The target is a bacterial hemerythrin-like domain-containing protein, possibly a single domain of a longer chain. Its site is a methionine-rich helical surface with a glycine-containing loop alongside, and the binder is a nanobody (VHH). Every structure and every effect on binding described here comes from computation, and none is measured.

Target sequence: MLSCDNKTREVFMSFLGKMFGGGQSEPKNEERSFPLDQGLAAFFQQDHRNCDLDYAELEAALGTGNEEEIKEKWQRFDKNMRRHFEMEEKEFFPQFEQKTGMTQGGPTFVMRMEHARMCVVLEQMAALIEEGQYEEVRNQGDTLLMLAQQHNVKEEGMLYPMAGQHLAQEWSEISESLKRYLD

Starting nanobody: QVQLVESGGGSVQAGGSLRLSCAASGSIFRINDAGWYRQAPGKQRELVAAIFSGGSIYYADFVKGRFTISRDNAKNTVYLQMNSLKPEDTAVYYCKALISRAADPGDSSFYWGQGTQVTVSS

Predicted structure:
């Protein structure tokens, strides 16, 4: 079973690039959180923000040219993106699919396919990081951000609110299962 | 500039029916995923029904078979057929839809309509 994470970013307007002009400011690490007590929609929306912060730090590291910092920020971003996808595909989507009966024609089927597409881009970026091809990492990263932005719009705009409403009774069980991913 | 325009609201006696429509303005736009929400006075806005581009349909539990969501892609319109209406269905009903340009389906955003009032008298 394929597992991949996603990232929230507007396609028309790169939040980090356009809001900061040509210079970029780093989001602070203390803005990351895992609000298990605030319901399904809040938890997964926040994890999109967590991944956004990880990517912003990678972008900044690429700008420095420091190989060790770039690899460190890449590994953090890649790990947390894949963790986000895995949490959804293993712990959230199955509960939603089972309770609603929506499978091949439903939103979670599309999300799984889009996760797989983003994972292909992540693997390409990993190879480029290993080869020191940082300009091409930026190019592939732009592709990833476009895919993630459109993906996240669908999740945050309808899937997460719908699932939060429909799975409210199941959230305590789901949130307990999510704890093992957050070490 | 795309607009979602709801129509079909109004007043009806309990047990009656209404059909809501939600259309995107302009032939260059396409409705993808869409849903109907409602908000009664003093309450939070809540999902009533959703229809996804892959064909799946979701209904909130309180619908209990009384409402049917559908779409007509040729008219770029989403419908909510509401039957066996009850006074507790009284609310402003909003359409929410993921809209893209037909020429660029990968560039989409959610839009809300302005709402249409549904009033069910006992």

Residues are numbered sequentially along each chain, without an antibody numbering scheme. The target's helices contribute Pro107, Val110, Met146, Gln149, Gln150, Val153, Lys154, Gly157, Met158, Met162 and His166 to the site, and its loop contributes Met102, Gly105 and Gly106.

In the starting model, the nanobody's CDR2 residues Phe52, Ser56 and Tyr58 gather around target Met102, with framework Leu47 against target Met162. From CDR3, Lys96 hydrogen-bonds to the backbone of target Gly157, Ser108 hydrogen-bonds to target Gln150, and Phe110 lies along the helix. Each trial alters the parent sequence, meaning the best design so far, and is compared with it.

The first trial combines Ser56Ala in CDR2 with Lys96Thr in CDR3, and the pair ranks far worse. In the parent, Ser56 rests against target Met102 and Gly105 and hydrogen-bonds to the backbone of target Gly105 and Gly106, while Lys96 reaches the backbone of target Gly157. The variant has no reliable docked structure. Alanine lacks the hydroxyl, and threonine is probably too short to replace the lysine, but the cost cannot be assigned to either substitution. The starting design remains the parent sequence.

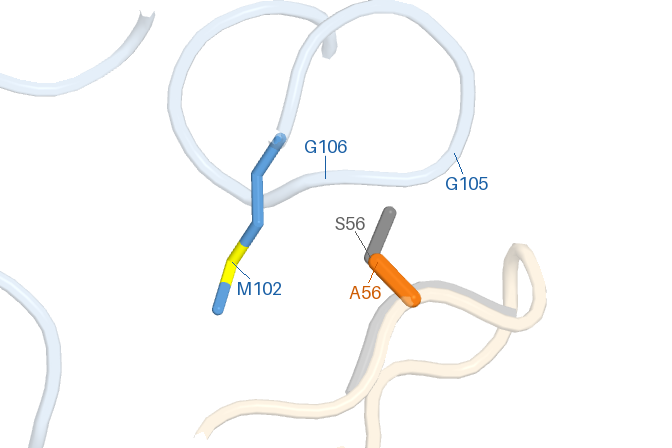
Ser56Ala beside target Met102, Gly105 and Gly106, with the old side chain in gray, the new one in orange and target residues in blue. Here and below, any dashes link polar atoms that lie close in one sampled model; the text goes by what most predictions agree on, which may be fewer bonds.

Ser56Gly, made alone, is favored by the calculation. Glycine gives up the serine's packing and side-chain hydrogen bonds, keeping only the backbone-to-backbone hydrogen bond with target Gly105. Binder Leu47 also loses a backbone hydrogen bond to target Gln165. These losses do not explain a gain. One possibility is that glycine, which can adopt backbone angles that strain other residues, lets the CDR2 turn sit more comfortably against the target loop. Gly56 enters the parent sequence.

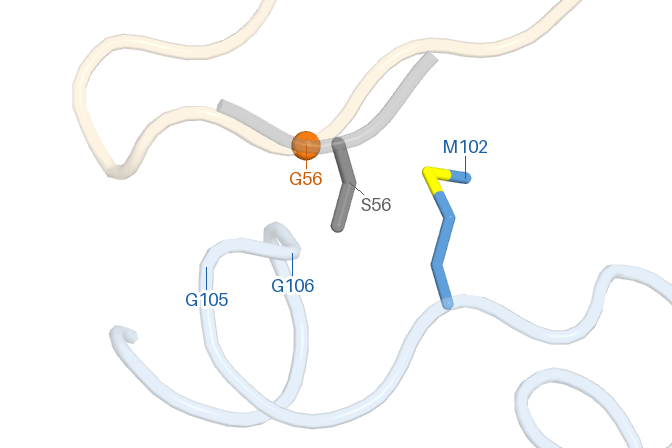
Ser56Gly next to target Met102, Gly105 and Gly106.

Phe52Val in CDR2 ranks far worse. The parent's phenyl ring lies among target Met102, Pro107, Met158 and Met162, linking the loop to the helical face, and with valine the complex cannot be modelled with confidence. Flexible, sulfur-containing methionine side chains fit well around aromatic rings. Valine is also nonpolar, but is probably too small to span these four residues. Phe52 stays.

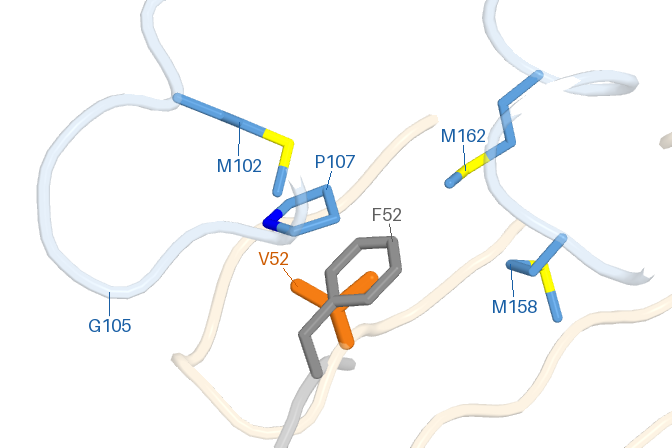
Phe52Val among target Met102, Gly105, Pro107, Met158 and Met162.

With Tyr58Phe, also in CDR2, the ranking is essentially unchanged. Tyrosine packs against target Met102, Met162 and His166 and hydrogen-bonds to the histidine. Phenylalanine loses that bond, keeps all three packing partners and adds target Thr100. The hydroxyl therefore seems dispensable, perhaps because a hydrogen bond near the edge of an interface competes with water, or because the added packing offsets its loss. The parent keeps Tyr58.

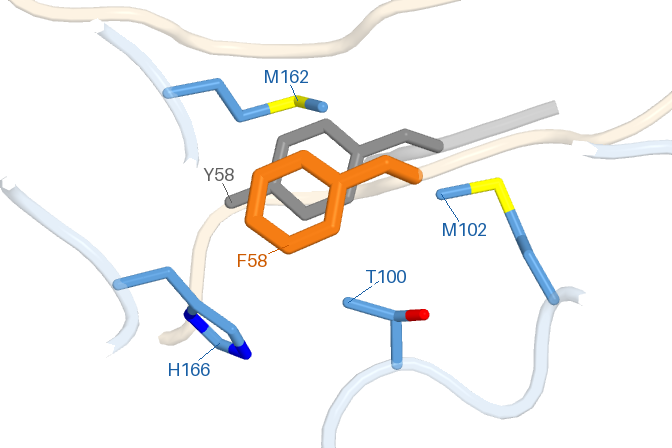
Tyr58Phe with target Thr100, Met102, Met162 and His166.

Gly56Arg is disfavored by the calculation. Arginine preserves the backbone bond to target Gly105, adds packing against target Met102 and Gly106, and hydrogen-bonds to target Thr103 and the backbone of Gln104. As with serine, a side chain here makes more contacts than glycine and still ranks lower. The cost of ordering a long, flexible side chain, or of losing glycine's freedom in the turn, may outweigh them. Gly56 is retained.

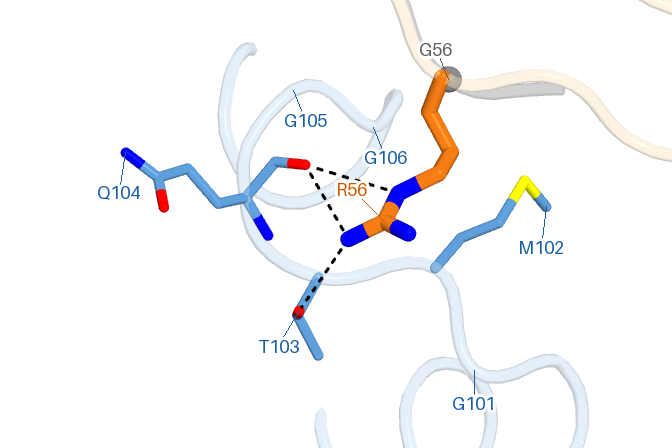
Gly56Arg along the target loop of Gly101, Met102, Thr103, Gln104, Gly105 and Gly106.

Phe52Leu ranks far below the parent sequence. No dependable binding arrangement emerges to replace the ring's contacts with target Met102, Pro107, Met158 and Met162. Leucine is larger than valine and strongly hydrophobic, so nonpolar character alone appears insufficient. The breadth and flat shape of the ring probably matter, and the substitution is dropped.

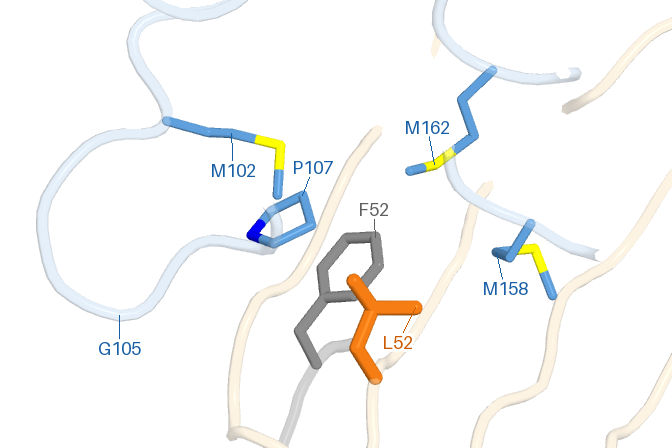
Phe52Leu surrounded by target Met102, Gly105, Pro107, Met158 and Met162.

Tyr58Leu ranks about level with the parent. Leucine keeps the packing against target Met162 and His166 and gains target Thr100, while losing target Met102 and the hydrogen bond to the histidine. Binder Phe52 also slips out of contact with target Met158. Unlike position 52, position 58 evidently accepts an aliphatic side chain in place of a ring. With no gain from the exchange, Tyr58 remains.

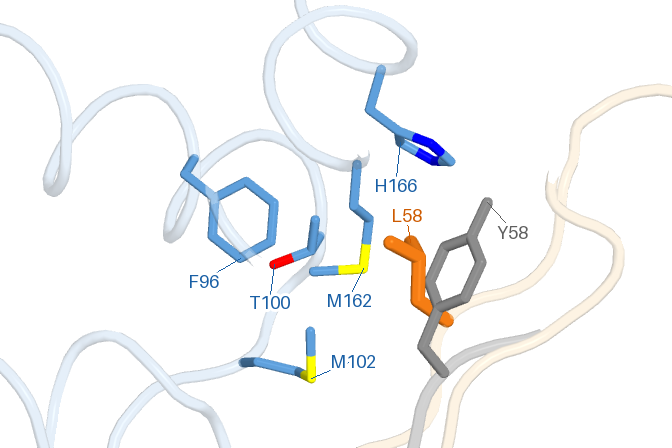
Tyr58Leu near target Phe96, Thr100, Met102, Met162 and His166.

Gly35Phe in CDR1 is strongly disfavored. The glycine only grazes target Met158, and the phenylalanine variant yields no trustworthy complex. Although an aromatic ring can pair well with methionine, there may be no room for one here. It could collide with the target or displace neighboring binder side chains, so the light contact of a glycine need not signal an empty pocket. The parent keeps Gly35.

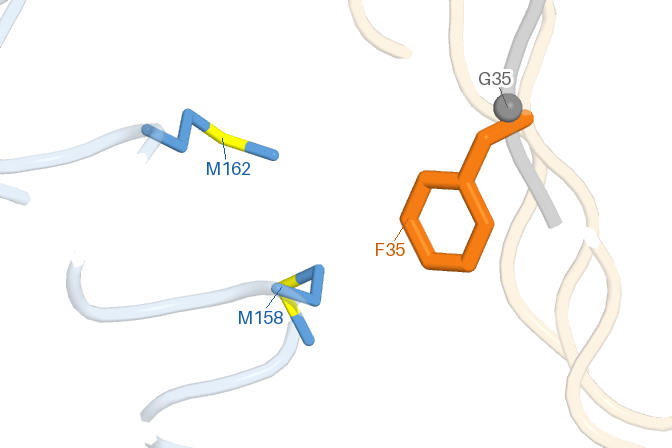
Gly35Phe facing target Met158 and Met162.

Gly56Tyr ranks far worse. The parent's backbone hydrogen bond to target Gly105 requires the two chains to approach closely, and with tyrosine the nanobody has no well-defined placement. A bulky, rigid ring is plausibly harder to accommodate than arginine, which can bend along the loop. Glycine continues to rank above both and stays in place.

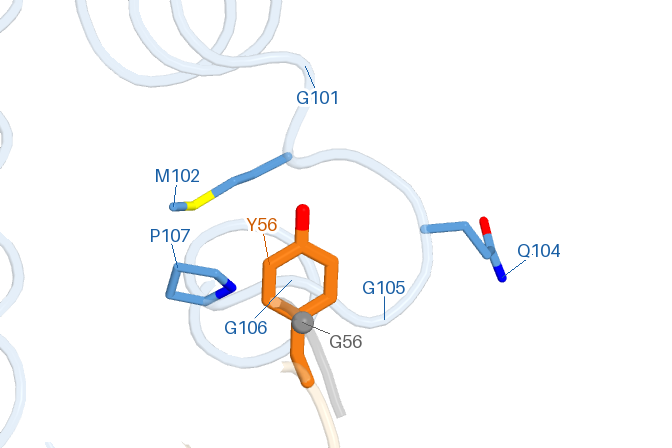
Gly56Tyr beside target Gly101, Met102, Gln104, Gly105, Gly106 and Pro107.

The next trial pairs Gly56Ser in CDR2 with Gly106Asn in the binder's CDR3, and is strongly disfavored by the calculation. Serine recovers its original contacts with target Met102, Gly105 and Gly106, and binder Leu47 regains its bond to target Gln165. In CDR3, the backbone hydrogen bond from binder Gly106 to target Gln150 disappears, leaving asparagine in only marginal contact. Serine already ranks below glycine at position 56, so the reversal probably accounts for part of the drop. The asparagine may add to it, but is not tested alone. Neither substitution is kept.

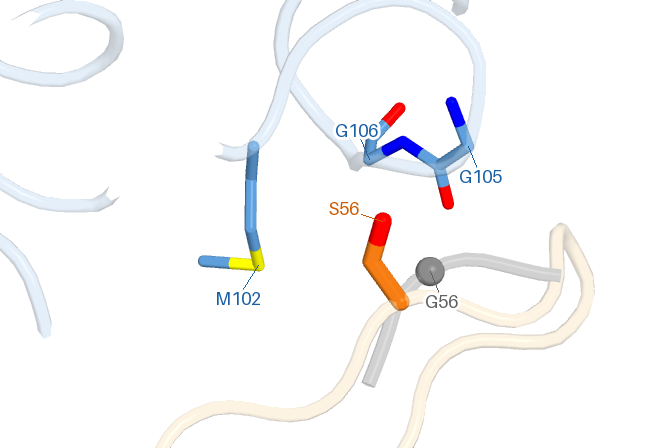
Gly56Ser against target Met102, Gly105 and Gly106.

Gly55Leu together with Tyr58Arg, both in CDR2, ranks far worse. In the parent, Gly55 brushes target Gly105, and Tyr58 covers target Met102, Met162 and His166. The double variant gives no credible docked model. Leucine could crowd the turn, and arginine could bring an unwelcome charge to a largely nonpolar patch, but this trial cannot separate those explanations. The parent sequence is unchanged.

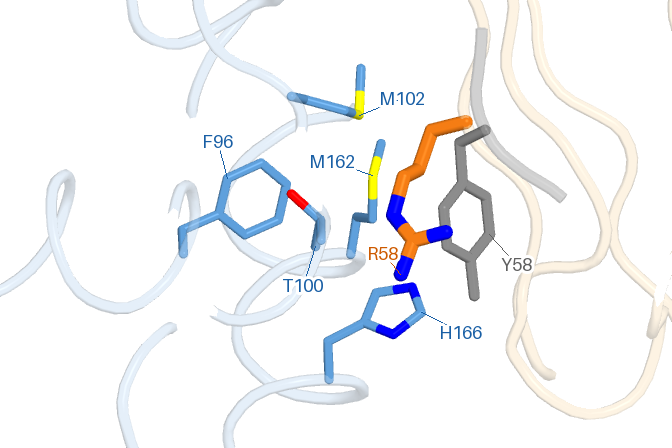
Tyr58Arg with target Phe96, Thr100, Met102, Met162 and His166.

Ala102Pro in the binder's CDR3 ranks better. Neither alanine nor proline makes a persistent contact with the target, but nearby binder Pro105 gains a backbone hydrogen bond to target Gln150. The effect is thus likely to be indirect. Proline restricts backbone rotation and may hold CDR3 in a shape that meets the helix more readily. Pro102 joins Gly56 in the parent sequence.

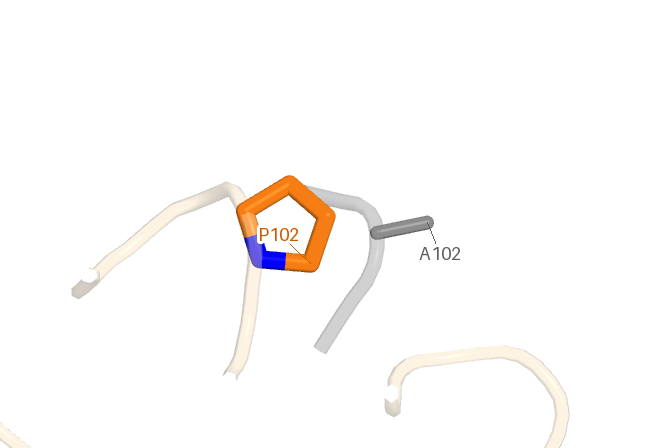
Ala102Pro in the binder, with no target residue near enough to be drawn.

Gly54Ile in CDR2 is heavily disfavored. Where glycine barely reaches target Gly105 and Val110, isoleucine packs against target Gly105, Gly106, Phe109 and Val110. Binder Leu47 recovers its bond to target Gln165 and binder Tyr58 picks up target Thr100, but binder Pro105 loses its bond to target Gln150. These distant changes suggest that the whole nanobody shifts to fit the new side chain. A residue branched so close to the backbone may also strain the turn. Gly54 is retained.

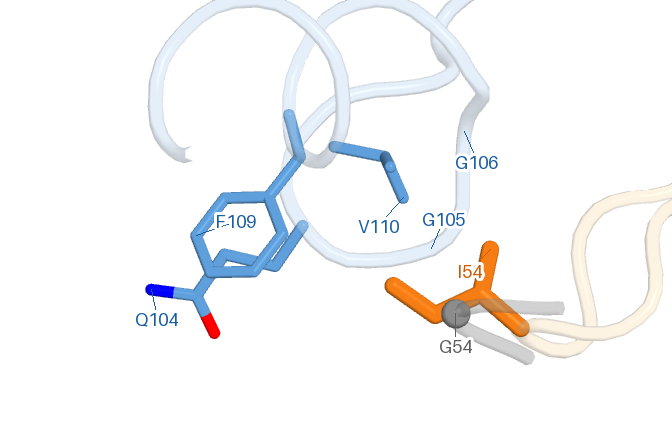
Gly54Ile near target Gln104, Gly105, Gly106, Phe109 and Val110.

Phe52Ile ranks far worse than the parent. As with valine and leucine, the modelled placement becomes unreliable once the ring between target Met102, Pro107, Met158 and Met162 is removed. The agreement among these aliphatic replacements supports the inference that this hollow needs a broad aromatic surface. Phenylalanine remains at position 52.

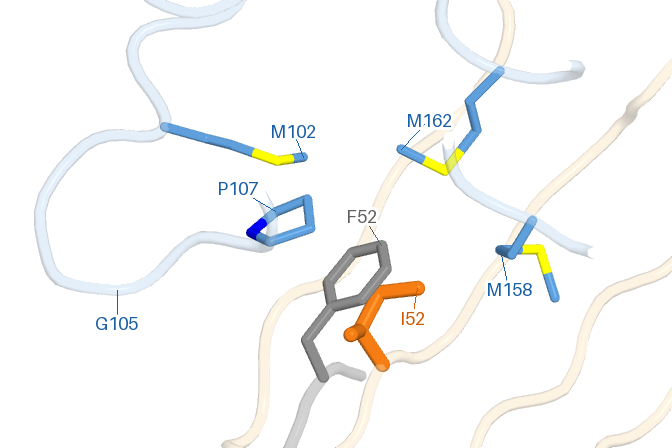
Phe52Ile amid target Met102, Gly105, Pro107, Met158 and Met162.

Leu98Phe and Phe110Trp, made together in CDR3, are favored by the calculation. Leu98 packs only against target Lys154, whereas Phe98 also covers target Gln150 and Val153. In this parent, Phe110 contacts target Val153, Gly157 and Met158. Trp110 keeps these, adds target Lys154 and hydrogen-bonds to the backbone of target Val153, which its indole NH makes possible. Elsewhere, framework Tyr37 now meets target Met158, and binder Pro105 meets target Met146.

The larger rings plausibly suit this helix because Gly157 leaves space on its surface, while Val153 and the hydrocarbon stem of Lys154 offer nonpolar support. Neither substitution is tested alone, so the gain belongs to the pair, and both enter the parent sequence.

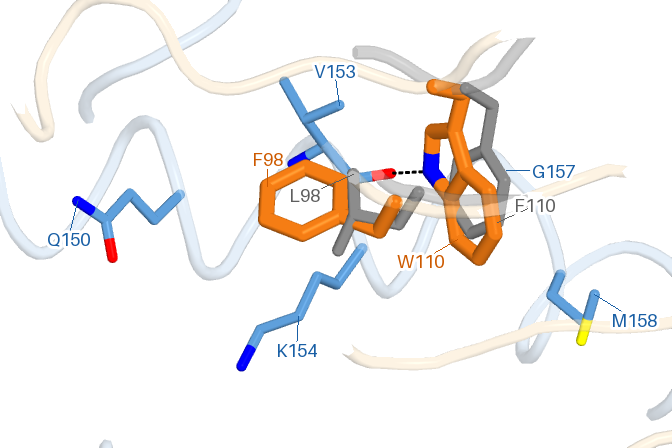
Leu98Phe and Phe110Trp along target Gln150, Val153, Lys154, Gly157 and Met158.

Gly106Asp in the binder's CDR3 leaves the ranking about where it is. The glycine now lies only loosely against target Met146, Gln149 and Gln150, and aspartate has similarly slight contact with the first two. Its carboxylate finds no salt-bridge partner and may simply remain in water at the rim of the interface. The parent keeps its glycine.

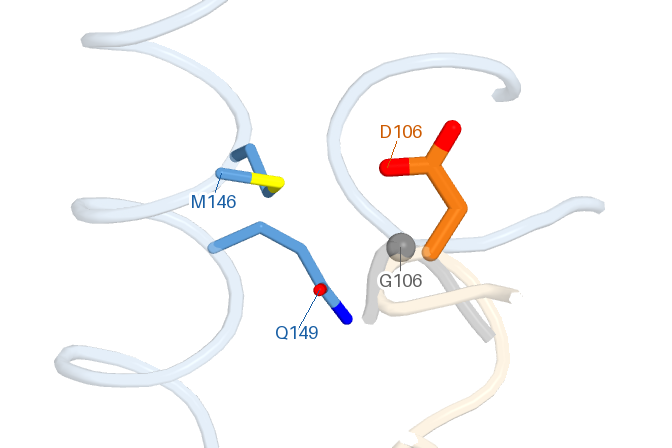
Gly106Asp in the binder, near target Met146 and Gln149.

Gly106Glu at the same binder position is neither favored nor disfavored. A backbone hydrogen bond to target Gln149 replaces glycine's glancing contacts, but the longer acidic side chain gains no charged partner. In this parent, position 106 appears to tolerate a negative charge without benefiting from it. The substitution is not carried forward.

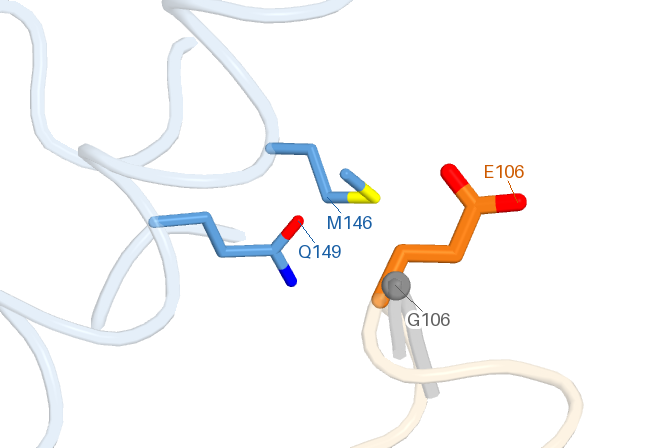
Gly106Glu in the binder, beside target Met146 and Gln149.

Tyr58Pro ranks far worse. Proline still touches target Met102 and Met162, but loses both the packing and the hydrogen bond with target His166. The missing bond is an unlikely cause, since phenylalanine and leucine also lack it and rank level with tyrosine. More probably, proline is too short to reach the histidine or, having no backbone NH, disturbs the strand that supports CDR2. Tyr58 is retained.

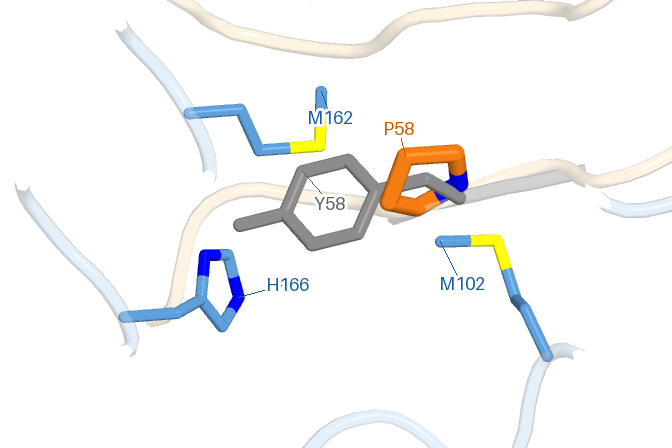
Tyr58Pro facing target Met102, Met162 and His166.

The best design overall carries Ser56Gly, Leu98Phe, Ala102Pro and Phe110Trp. It ranks far better than the starting nanobody, and its interface is predicted with confidence.

Final nanobody: QVQLVESGGGSVQAGGSLRLSCAASGSIFRINDAGWYRQAPGKQRELVAAIFSGGGIYYADFVKGRFTISRDNAKNTVYLQMNSLKPEDTAVYYCKAFISRPADPGDSSWYWGQGTQVTVSS

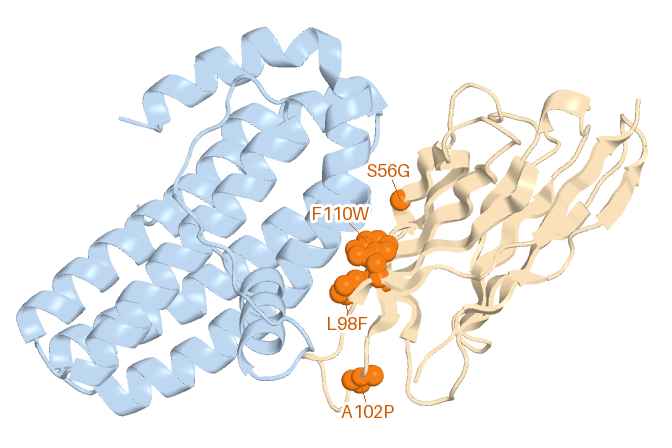
The whole final complex, with the target in pale blue, the binder in pale orange and side chains that differ from the start as orange spheres.

Against this target, the predictions favor aromatic side chains on the methionine-rich helical face and a compact turn against the neighboring loop. Binder Phe52 is central, sitting among target Met102, Pro107, Met158 and Met162, where valine, leucine and isoleucine all rank far worse. Position 58 is more permissive, with tyrosine, phenylalanine or leucine each reaching target Met162 and His166. Framework Tyr37 and Leu47 complete the cover over target Met158 and Met162.

In CDR3, the calculation favors Phe98 and Trp110 together over the target helix from Gln150 to Met158, and Pro102 as a likely support for the loop's shape. Binder Pro105 meets target Met146 and Gln150, and Lys96 keeps its bond to the backbone of target Gly157, although neither is tested by a single substitution. In CDR2, glycine is preferred at position 56, and the final model has both Gly55 and Gly56 bonded to target Gly105 through their backbones.

The predictions argue against bulky side chains at binder positions 35, 54 and 56, proline at 58, and aliphatic replacements for the ring at 52, while an acidic residue at 106 brings no gain. Beside the target's loop, they favor a close backbone fit over additional side-chain contacts.